Interviewer: The starting design is an antibody Fv: VH: EVQLLESGGGLVQPGGSLRLSCAASGFTLIDFSMSWVRQAPGKGLEWVSSIIGDRAYTYYADSVKGRFTISRDNSKNTLYLQMNSLRAEDTAVYYCARGQHPLFKDDPDSHVWGQGTTVTVSS VL: QAVLTQPASLSASPGASASLTCTLRSGSGLRIGNVYWYQQKPGSPPQYLLRYKSDSRKQQGSGVPSRFSGSKDASANAGILLISGLQSEDEADYYCMIIHNGVYVFGGGTKLTVL

Its target is 8-oxo-dGTP diphosphatase: MKQVTAAIIRQDNKVLIAQRAADDECGLLWEFPGGKLEEGETPEECITREIKEELNLDVEVIDIFTTSIYRYNSQDIKFTVFNVRLIGGNLRLNVHNQVKWVDINQLKNYNFMPADIEFVEKLVRDV

Predicted starting complex, target first:
């Protein structure tokens, strides 16, 4: 079973969202940064690695924000979304077109990846 | 098994309208970038329109803006192209195409094309 | 507005290699990014071959032989499709495509003849 991780990175009342590259078929869609588990990797290790690779940021996992099951090609994919704390690093956009710090009540103004929409909805509900 | 099946092509007079359908099976079309691409007789491929994301963001080639509308019906897993004010230069085979999955860009089976449906705009 | 230019035709012998170019020109000076390649045989829909952005960001289509590969010529702002070990079934039309901010651009296509 494939597993995917994502991170809710907060600063004050804002969260970090990332826009996919402009030269991609799904470009311009927004996402919470993360990626696929590699062999032998825990979800916590995965999200720490992905945030470093994609954004050059150092994060510490706080707890699980939510989990969900996403269906793709008749396969179930487990998402684990973590609340994380930003502890260091210098932002560098290694894969994304841009990033934004966005107030939670403004997230509905962005076109998200379909799998991420429920995370947006939960963030809004939990305020 | 992933399949795309286009229908709704035919012969129409200039100024007329047609609606093309693309029935998707084996996947949920809202999860993918979906496009219409056309090919006039003896010519190359021309992108027509795409629909992306849950909010159904839509994009159009300049040659069809204001005349064509891409849409989808998620309950029927079907993509549509409403074509109005048709012109002779719209004569082509129209292909429905699925692009890469936004989460799994390394999936070699992401890109799928239908067999096409023929639109002829003629007096 | 971006335009992709491909040579209209190319001929090569069985067993040889063919190098198909796809040159991007735009008023804004846009640099070529991901390049998507498609093969189309007469009477059939196009078939996805591969995409190439860099050696670390590329992807081969399912069932596409490894003798098909992508690369770039950065100085020419061009994508390249290399077909090595040409076979008679490689005779087809080849299209490149790019995407920028939701807009798709196809090249005019190259007819490859294997003689």
């Amino acid at each position: 079973m494939k597993q995917v991780t994502a991170a809710i990175i907060r600063q004050d009342n804002k969260v970090l969202i990332a826009q996919r590259a402009a030269d991609d078929e799904c470009g311009l869609l927004w996402e919470f940064p993360g990626g696929k588990l590699e062999e032998g990797e825990t979800p916590e290790e995965c999200i720490t690695r992905e945030i470093k690779e994609e954004l050059n940021l150092d994060v510490e996992v706080i707890d699980i924000f939510t989990t969900s099951i996403y269906r793709y090609n008749s396969q179930d994919i487990k998402f684990t979304v973590f609340n994380v704390r930003l502890i260091g690093g210098n932002l560098r956009l290694n894969v994304h077109n841009q990033v934004k710090w966005v107030d939670i009540n403004q997230l509905k103004n962005y076109n998200f990846m379909p799998a991420d929409i429920e995370f947006v909805e939960k963030l809004v509900r939990d305020v | 098994e992933v399949q795309l099946l286009e229908s709704g092509g035919g012969l129409v007079q200039p100024g007329g309208s047609l609606r093309l359908s693309c029935a998707a099976s084996g996947f949920t079309l809202i999860d993918f970038s979906m496009s219409w691409v056309r090919q006039a007789p003896g010519k190359g491929l021309e992108w027509v329109s795409s629909i992306i994301g849950d909010r159904a963001y839509t994009y159009y080639a300049d040659s069809v803006k204001g005349r064509f509308t891409i849409s989808r019906d998620n309950s029927k897993n079907t993509l549509y192209l409403q074509m109005n004010s048709l012109r002779a230069e719209d004569t082509a085979v129209y292909y429905c195409a699925r692009g890469q999955h936004p989460l799994f860009k390394d999936d070699p089976d992401s890109h799928v094309w239908g067999q096409g449906t023929t639109v002829t705009v003629s007096s | 507005q971006a335009v992709l230019t491909q040579p209209a035709s190319l001929s090569a012998s069985p067993g040889a290699s063919a190098s198909l170019t796809c040159t991007l020109r735009s008023g804004s000076g846009l640099r070529i990014g991901n390049v998507y390649w498609y093969q189309q045989k007469p009477g059939s829909p196009p078939q996805y071959l591969l995409r190439y952005k860099s050696d670390s960001r590329k992807q081969q289509g399912s069932g596409v032989p490894s003798r098909f590969s992508g690369s770039k010529d950065a100085s020419a702002n061009a994508g390249i499709l290399l077909i090595s070990g040409l076979q008679s079934e490689d005779e087809a039309d080849y299209y490149c495509m790019i995407i920028h901010n939701g807009v798709y651009v196809f090249g005019g296509g190259t007819k490859l003849t294997v003689l």

How does the antibody sit?

Designer: All structures and binding outcomes here are computed predictions, not measurements. H: and L: mark the antibody's heavy and light chains, each numbered sequentially, and target residues have no prefix.

CDR-H3 supplies a hydrophobic core, with H:Leu103 against Tyr70, Phe79 and Met113, and H:Phe104 against Val4, Lys36, Tyr72 and Ile77. The light chain holds the acidic loop of Asp23, Asp24 and Glu25.

Interviewer: The first trial is H:D107M, replacing a CDR-H3 aspartate that hydrogen-bonds to Tyr72. Would it strengthen the grip?

Designer: No, predicted binding stays roughly where it was. Methionine rests against Tyr72, and H:Leu103 gains Ala115, while H:Lys105 loses its salt bridge to Asp24. Added packing may offset the lost polar contacts. The start remains the incumbent, our best design so far.

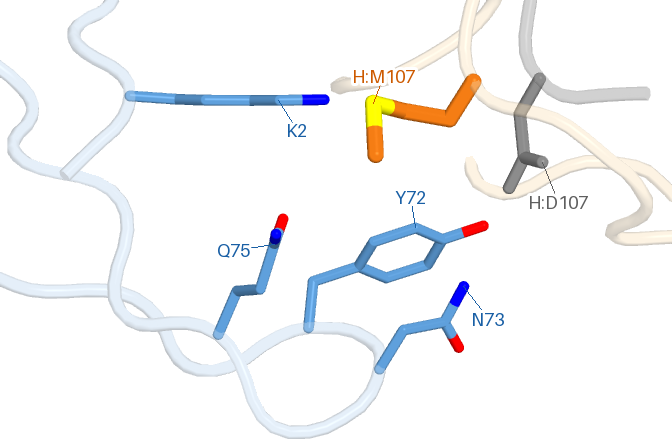
H:D107M is shown with the old side chain gray, the new one orange, and target residues Lys2, Tyr72, Asn73 and Gln75 blue. Throughout, dashed lines are the polar contacts of just the one model drawn; the discussion ignores those that don't recur across predictions.

Interviewer: H:G26H changes a CDR-H1 glycine with no lasting target contact. Is that better, worse or the same?

Designer: About the same, as modelled. Histidine only grazes Asn73, probably too lightly to matter, so glycine stays.

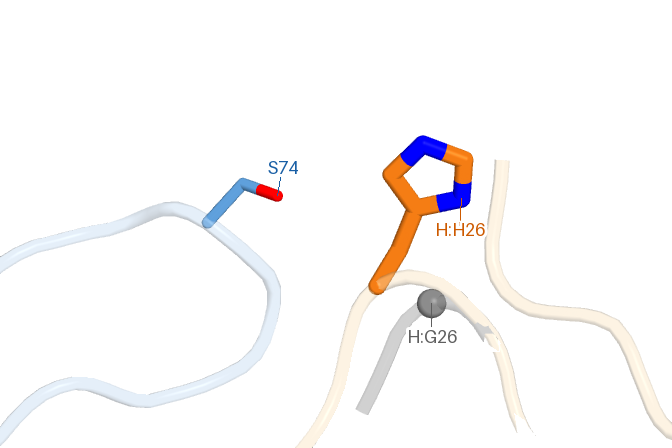
H:G26H is shown near the target's Ser74.

Interviewer: H:D31G removes a CDR-H1 side chain that brushes Tyr70, Arg71 and Pro114. Is binding lost?

Designer: No, it's predicted to be preserved. Glycine gives up those light contacts, which seem dispensable. Elsewhere, H:Asp106 gains a salt bridge to Lys36, and H:Gln100 stops packing against Glu25. The incumbent stands.

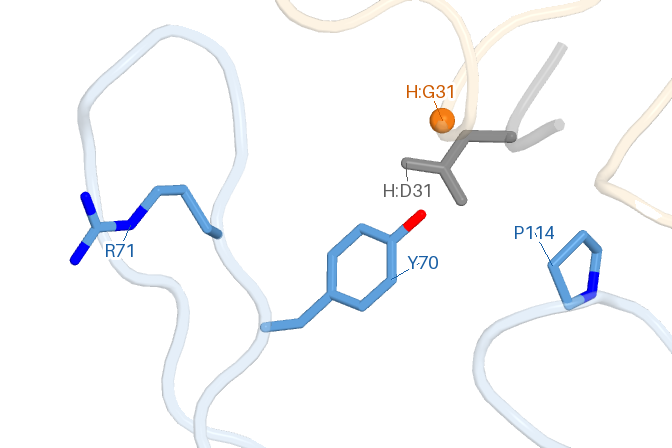
H:D31G appears with the target's Tyr70, Arg71 and Pro114.

Interviewer: In the incumbent's CDR-H3, H:Asp106 just reaches Lys36. Does H:D106F reduce affinity?

Designer: No, computed affinity seems steady. The ring skims Gly34 and Gly35. H:Pro102 gains Pro114 but loses its hydrogen bond to Arg20, H:Leu103 gains Ala115, and H:Lys105 switches its salt bridge from Asp24 to Glu31. These exchanges may cancel out, and aspartate stays.

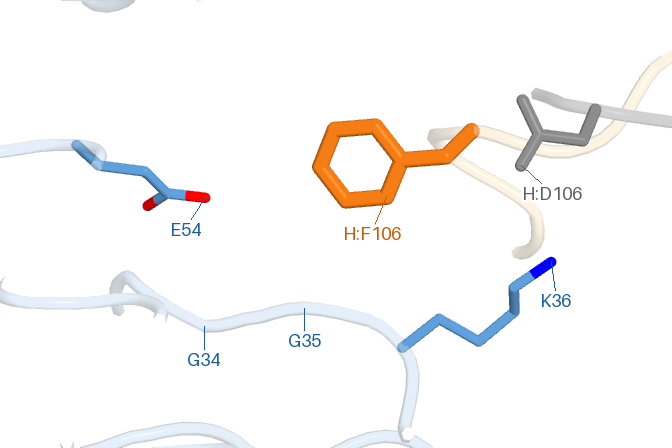
H:D106F is shown near the target's Gly34, Gly35, Lys36 and Glu54, with the old binder laid onto the new pose.

Interviewer: H:Pro102 lies against Cys26 and Met113, with that backbone hydrogen bond to Arg20. What does H:P102V do to the interaction?

Designer: Nothing notable; the modelled interaction holds. Valine trades those contacts for Pro114, and the bridge from H:Lys105 to Asp24 goes. The new hydrophobic contact may compensate, but the substitution isn't kept.

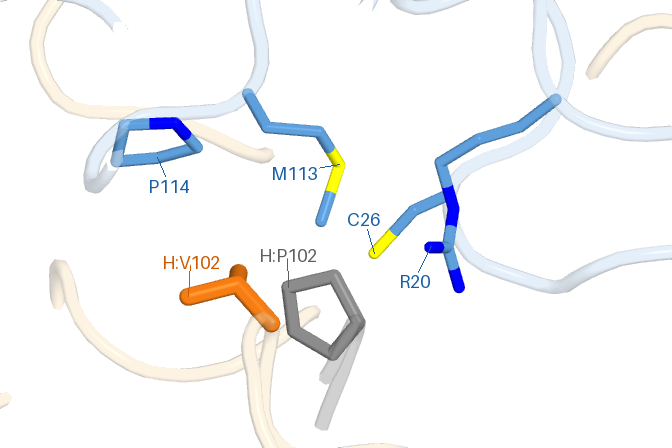
H:P102V is shown among the target's Arg20, Cys26, Met113 and Pro114.

Interviewer: H:F104K replaces the ring lying against Val4, Lys36, Tyr72 and Ile77. Would the antibody bind any differently?

Designer: Yes, more weakly, by prediction. Lysine finds no stable partner, and the bonds from H:Pro102 to Arg20 and H:Lys105 to Asp24 disappear. The likely cost is losing the ring's packing while bringing positive charge toward Lys2 and Lys36. Phenylalanine stays.

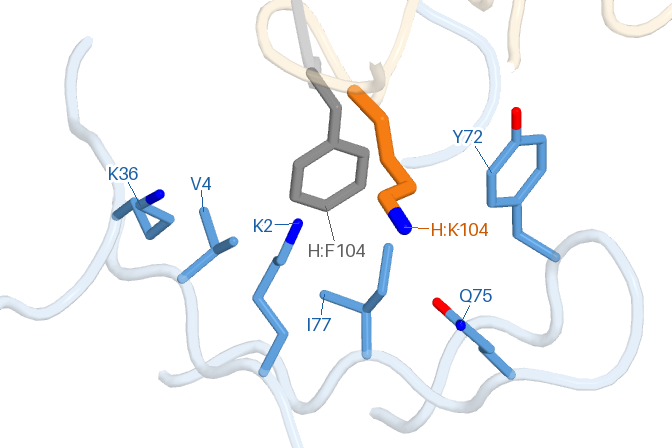
H:F104K appears with the target's Lys2, Val4, Lys36, Tyr72 and Ile77.

Interviewer: H:Ser33 in CDR-H1 lightly touches Glu25. Would H:S33V strengthen the grip?

Designer: Yes, it strengthens predicted binding. Valine brushes both Glu25 and Cys26, and H:Leu103 gains Ala115. That last contact also appears in neutral trials, so the contacts don't fully explain the gain. Perhaps valine helps support CDR-H3. This variant becomes the incumbent.

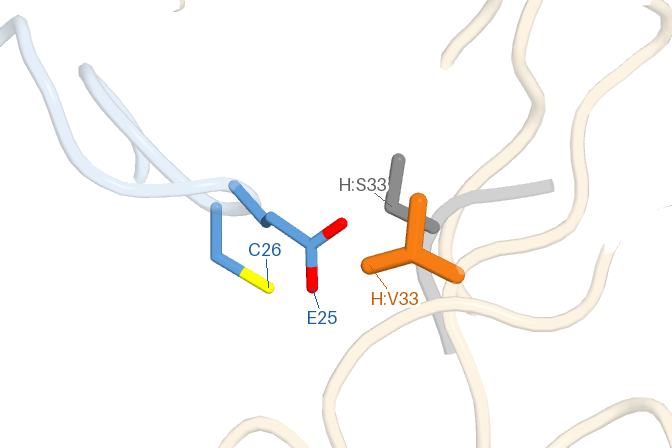
H:S33V is shown beside the target's Glu25 and Cys26.

Interviewer: L:Gly102 in CDR-L3 makes no regular target contact. Is L:G102P better, worse or the same as the new incumbent?

Designer: Worse, in the prediction. Proline grazes Leu28, and neighboring L:Asn101 gains hydrogen bonds to the Ala22 and Asp24 backbones, but H:Leu103 loses Ala115. Proline may restrict a turn that needs glycine's freedom, so the incumbent stands.

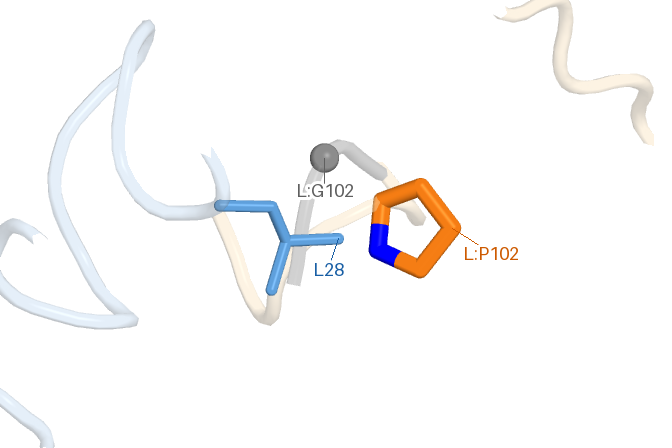
L:G102P is shown near the target's Leu28.

Interviewer: In the incumbent, H:Arg55 of CDR-H2 leans on Ile117. Is binding lost with H:R55N?

Designer: No, predicted binding improves. Asparagine has no persistent target contact, so no new bond explains it. A short, neutral side chain may simply be easier to accommodate at this edge. It is carried forward with H:S33V.

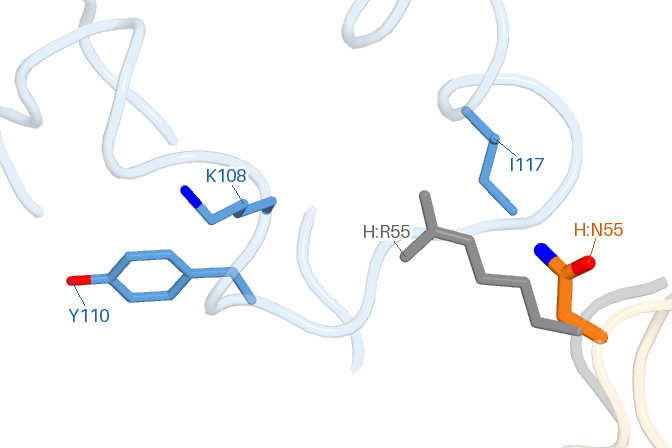
H:R55N appears with the target's Lys108, Tyr110 and Ile117.

Interviewer: Does H:N55F, replacing that unengaged asparagine, reduce affinity?

Designer: Yes, computed affinity seems to decrease. Phenylalanine doesn't engage the target either, and may leave a hydrophobic ring exposed. Together with arginine's result, this suggests a preference for something small and polar. Asparagine stays.

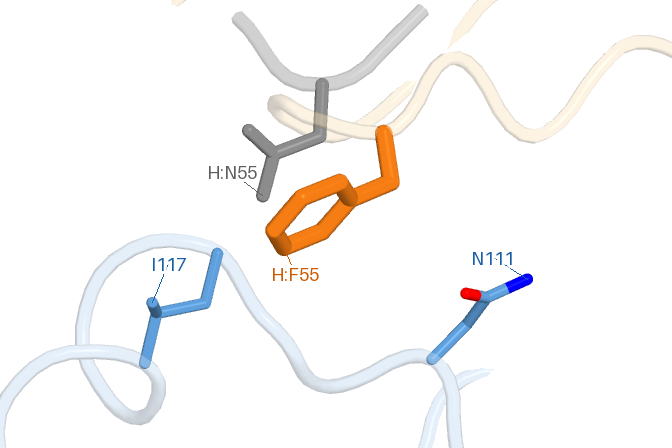
H:N55F is shown near the target's Asn111 and Ile117.

Interviewer: H:Gly99, at the base of CDR-H3, just touches Glu25. What does H:G99R do?

Designer: Nothing notable; the interaction is expected to hold. Arginine packs against Glu25 and forms a salt bridge with it, but H:Gln100 loses its own packing and backbone hydrogen bond there. One partner apparently replaces another, and the incumbent is unchanged.

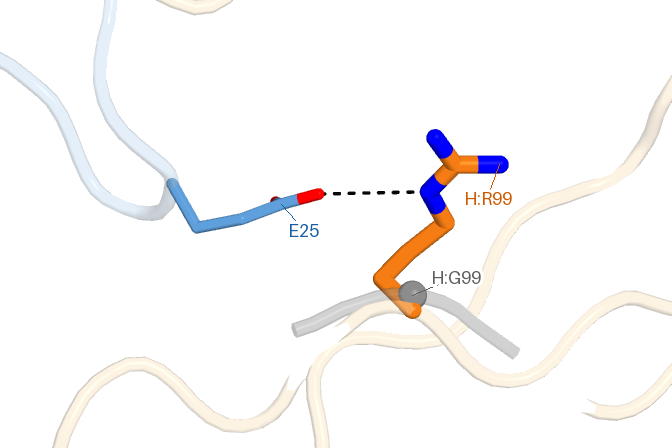
H:G99R is shown beside the target's Glu25.

Interviewer: In this incumbent, H:Pro102 packs against Met113 alone. Would H:P102L make it bind any differently?

Designer: Yes, more strongly, as modelled. Leucine covers both Met113 and Pro114. H:His111 and L:Tyr36 gain contacts with Glu25, and L:Lys53 with Asp23, while hydrogen bonds from L:Arg57 to Asn94 and L:Tyr104 to Glu25 are lost. Leucine's length probably lets it span a patch that valine only partly covers, though valine's trial has a different background. Leucine is kept.

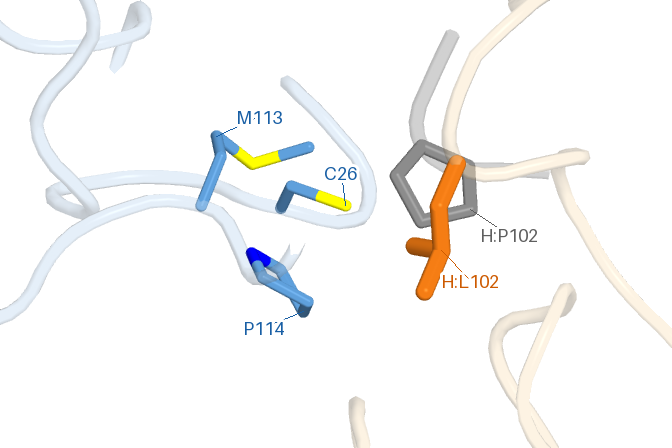
H:P102L appears with the target's Cys26, Met113 and Pro114.

Interviewer: H:Phe104 now sits against Lys2, Val4, Lys36 and Ile77. Is binding lost with H:F104D?

Designer: No, it's preserved in the prediction. Aspartate forms salt bridges with both lysines, plausibly making up for the lost hydrophobic packing. That also fits lysine's poor showing here, since its charge is the opposite. With no clear gain, phenylalanine stays.

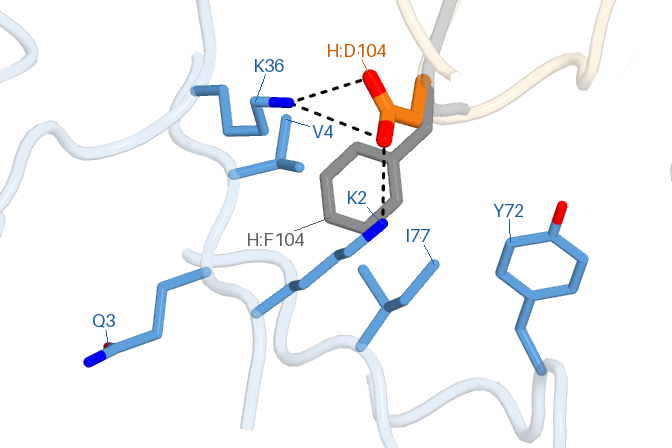
H:F104D is shown among the target's Lys2, Val4, Lys36, Tyr72 and Ile77.

Interviewer: H:His101 in CDR-H3 rests against Tyr72. Does H:H101L reduce affinity?

Designer: Yes, predicted affinity falls sharply. Leucine lies against Cys26, Met113 and Pro114 instead, while H:Gln100 and the H:Leu102 backbone hydrogen-bond to Tyr72. H:Phe32 moves from Tyr72 to Asn73, H:Ile52 loses Pro114, and H:Tyr57 loses its packing against Phe112. Leucine may be drawn toward the hydrophobic patch, rearranging the loop and unsettling its neighbors. Histidine stays.

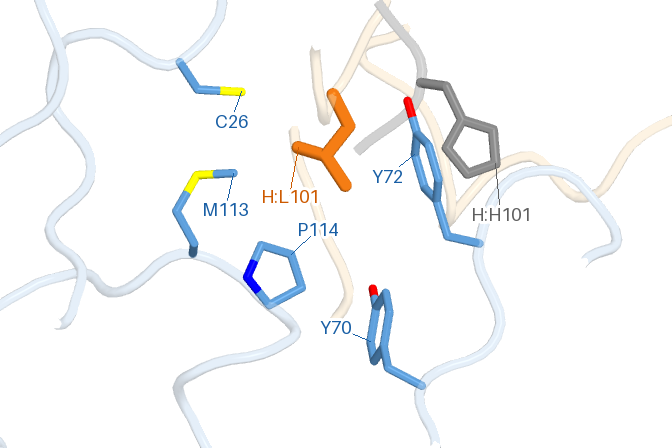
H:H101L is shown with the target's Cys26, Tyr70, Tyr72, Met113 and Pro114, with the old binder laid onto the new pose.

Interviewer: Which design ranks highest overall?

Designer: The one carrying H:S33V, H:R55N and H:P102L. It is predicted to bind far better than the start, and its interface is modelled with confidence.

Its sequence is: VH: EVQLLESGGGLVQPGGSLRLSCAASGFTLIDFVMSWVRQAPGKGLEWVSSIIGDNAYTYYADSVKGRFTISRDNSKNTLYLQMNSLRAEDTAVYYCARGQHLLFKDDPDSHVWGQGTTVTVSS VL: QAVLTQPASLSASPGASASLTCTLRSGSGLRIGNVYWYQQKPGSPPQYLLRYKSDSRKQQGSGVPSRFSGSKDASANAGILLISGLQSEDEADYYCMIIHNGVYVFGGGTKLTVL

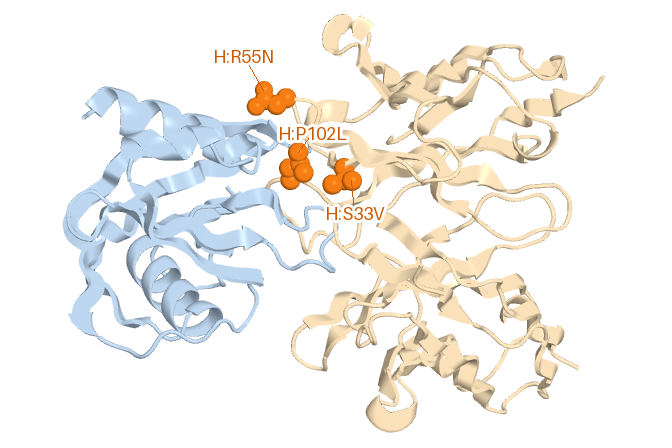
The whole final complex shows the target in pale blue and the binder in pale orange, with side chains that differ from the start as orange spheres.

Interviewer: What does this target want from a binder?

Designer: The predictions favor a CDR-H3 with histidine at H:101 against Tyr72, leucine at H:102 across Met113 and Pro114, and H:Leu103 against Tyr70, Ile77 and Phe79. H:104 accepts either a ring that packs or an acid that pairs with Lys2 and Lys36.

Around that core, H:Ile52 and H:Tyr57 cover Leu29. H:Gln100, H:His111, L:Asn34 and L:Lys53 give the acidic loop hydrogen bonds and a salt bridge, while L:Tyr36 and L:Ile99 pack against it. These positions, like H:103, are never varied, so their roles rest on modelled contacts alone.

At the margins, the predictions favor valine at H:33, a small polar residue at H:55 and glycine at L:102. They disfavor lysine at H:104, bulky residues at H:55, proline at L:102 and, most strongly, leucine at H:101.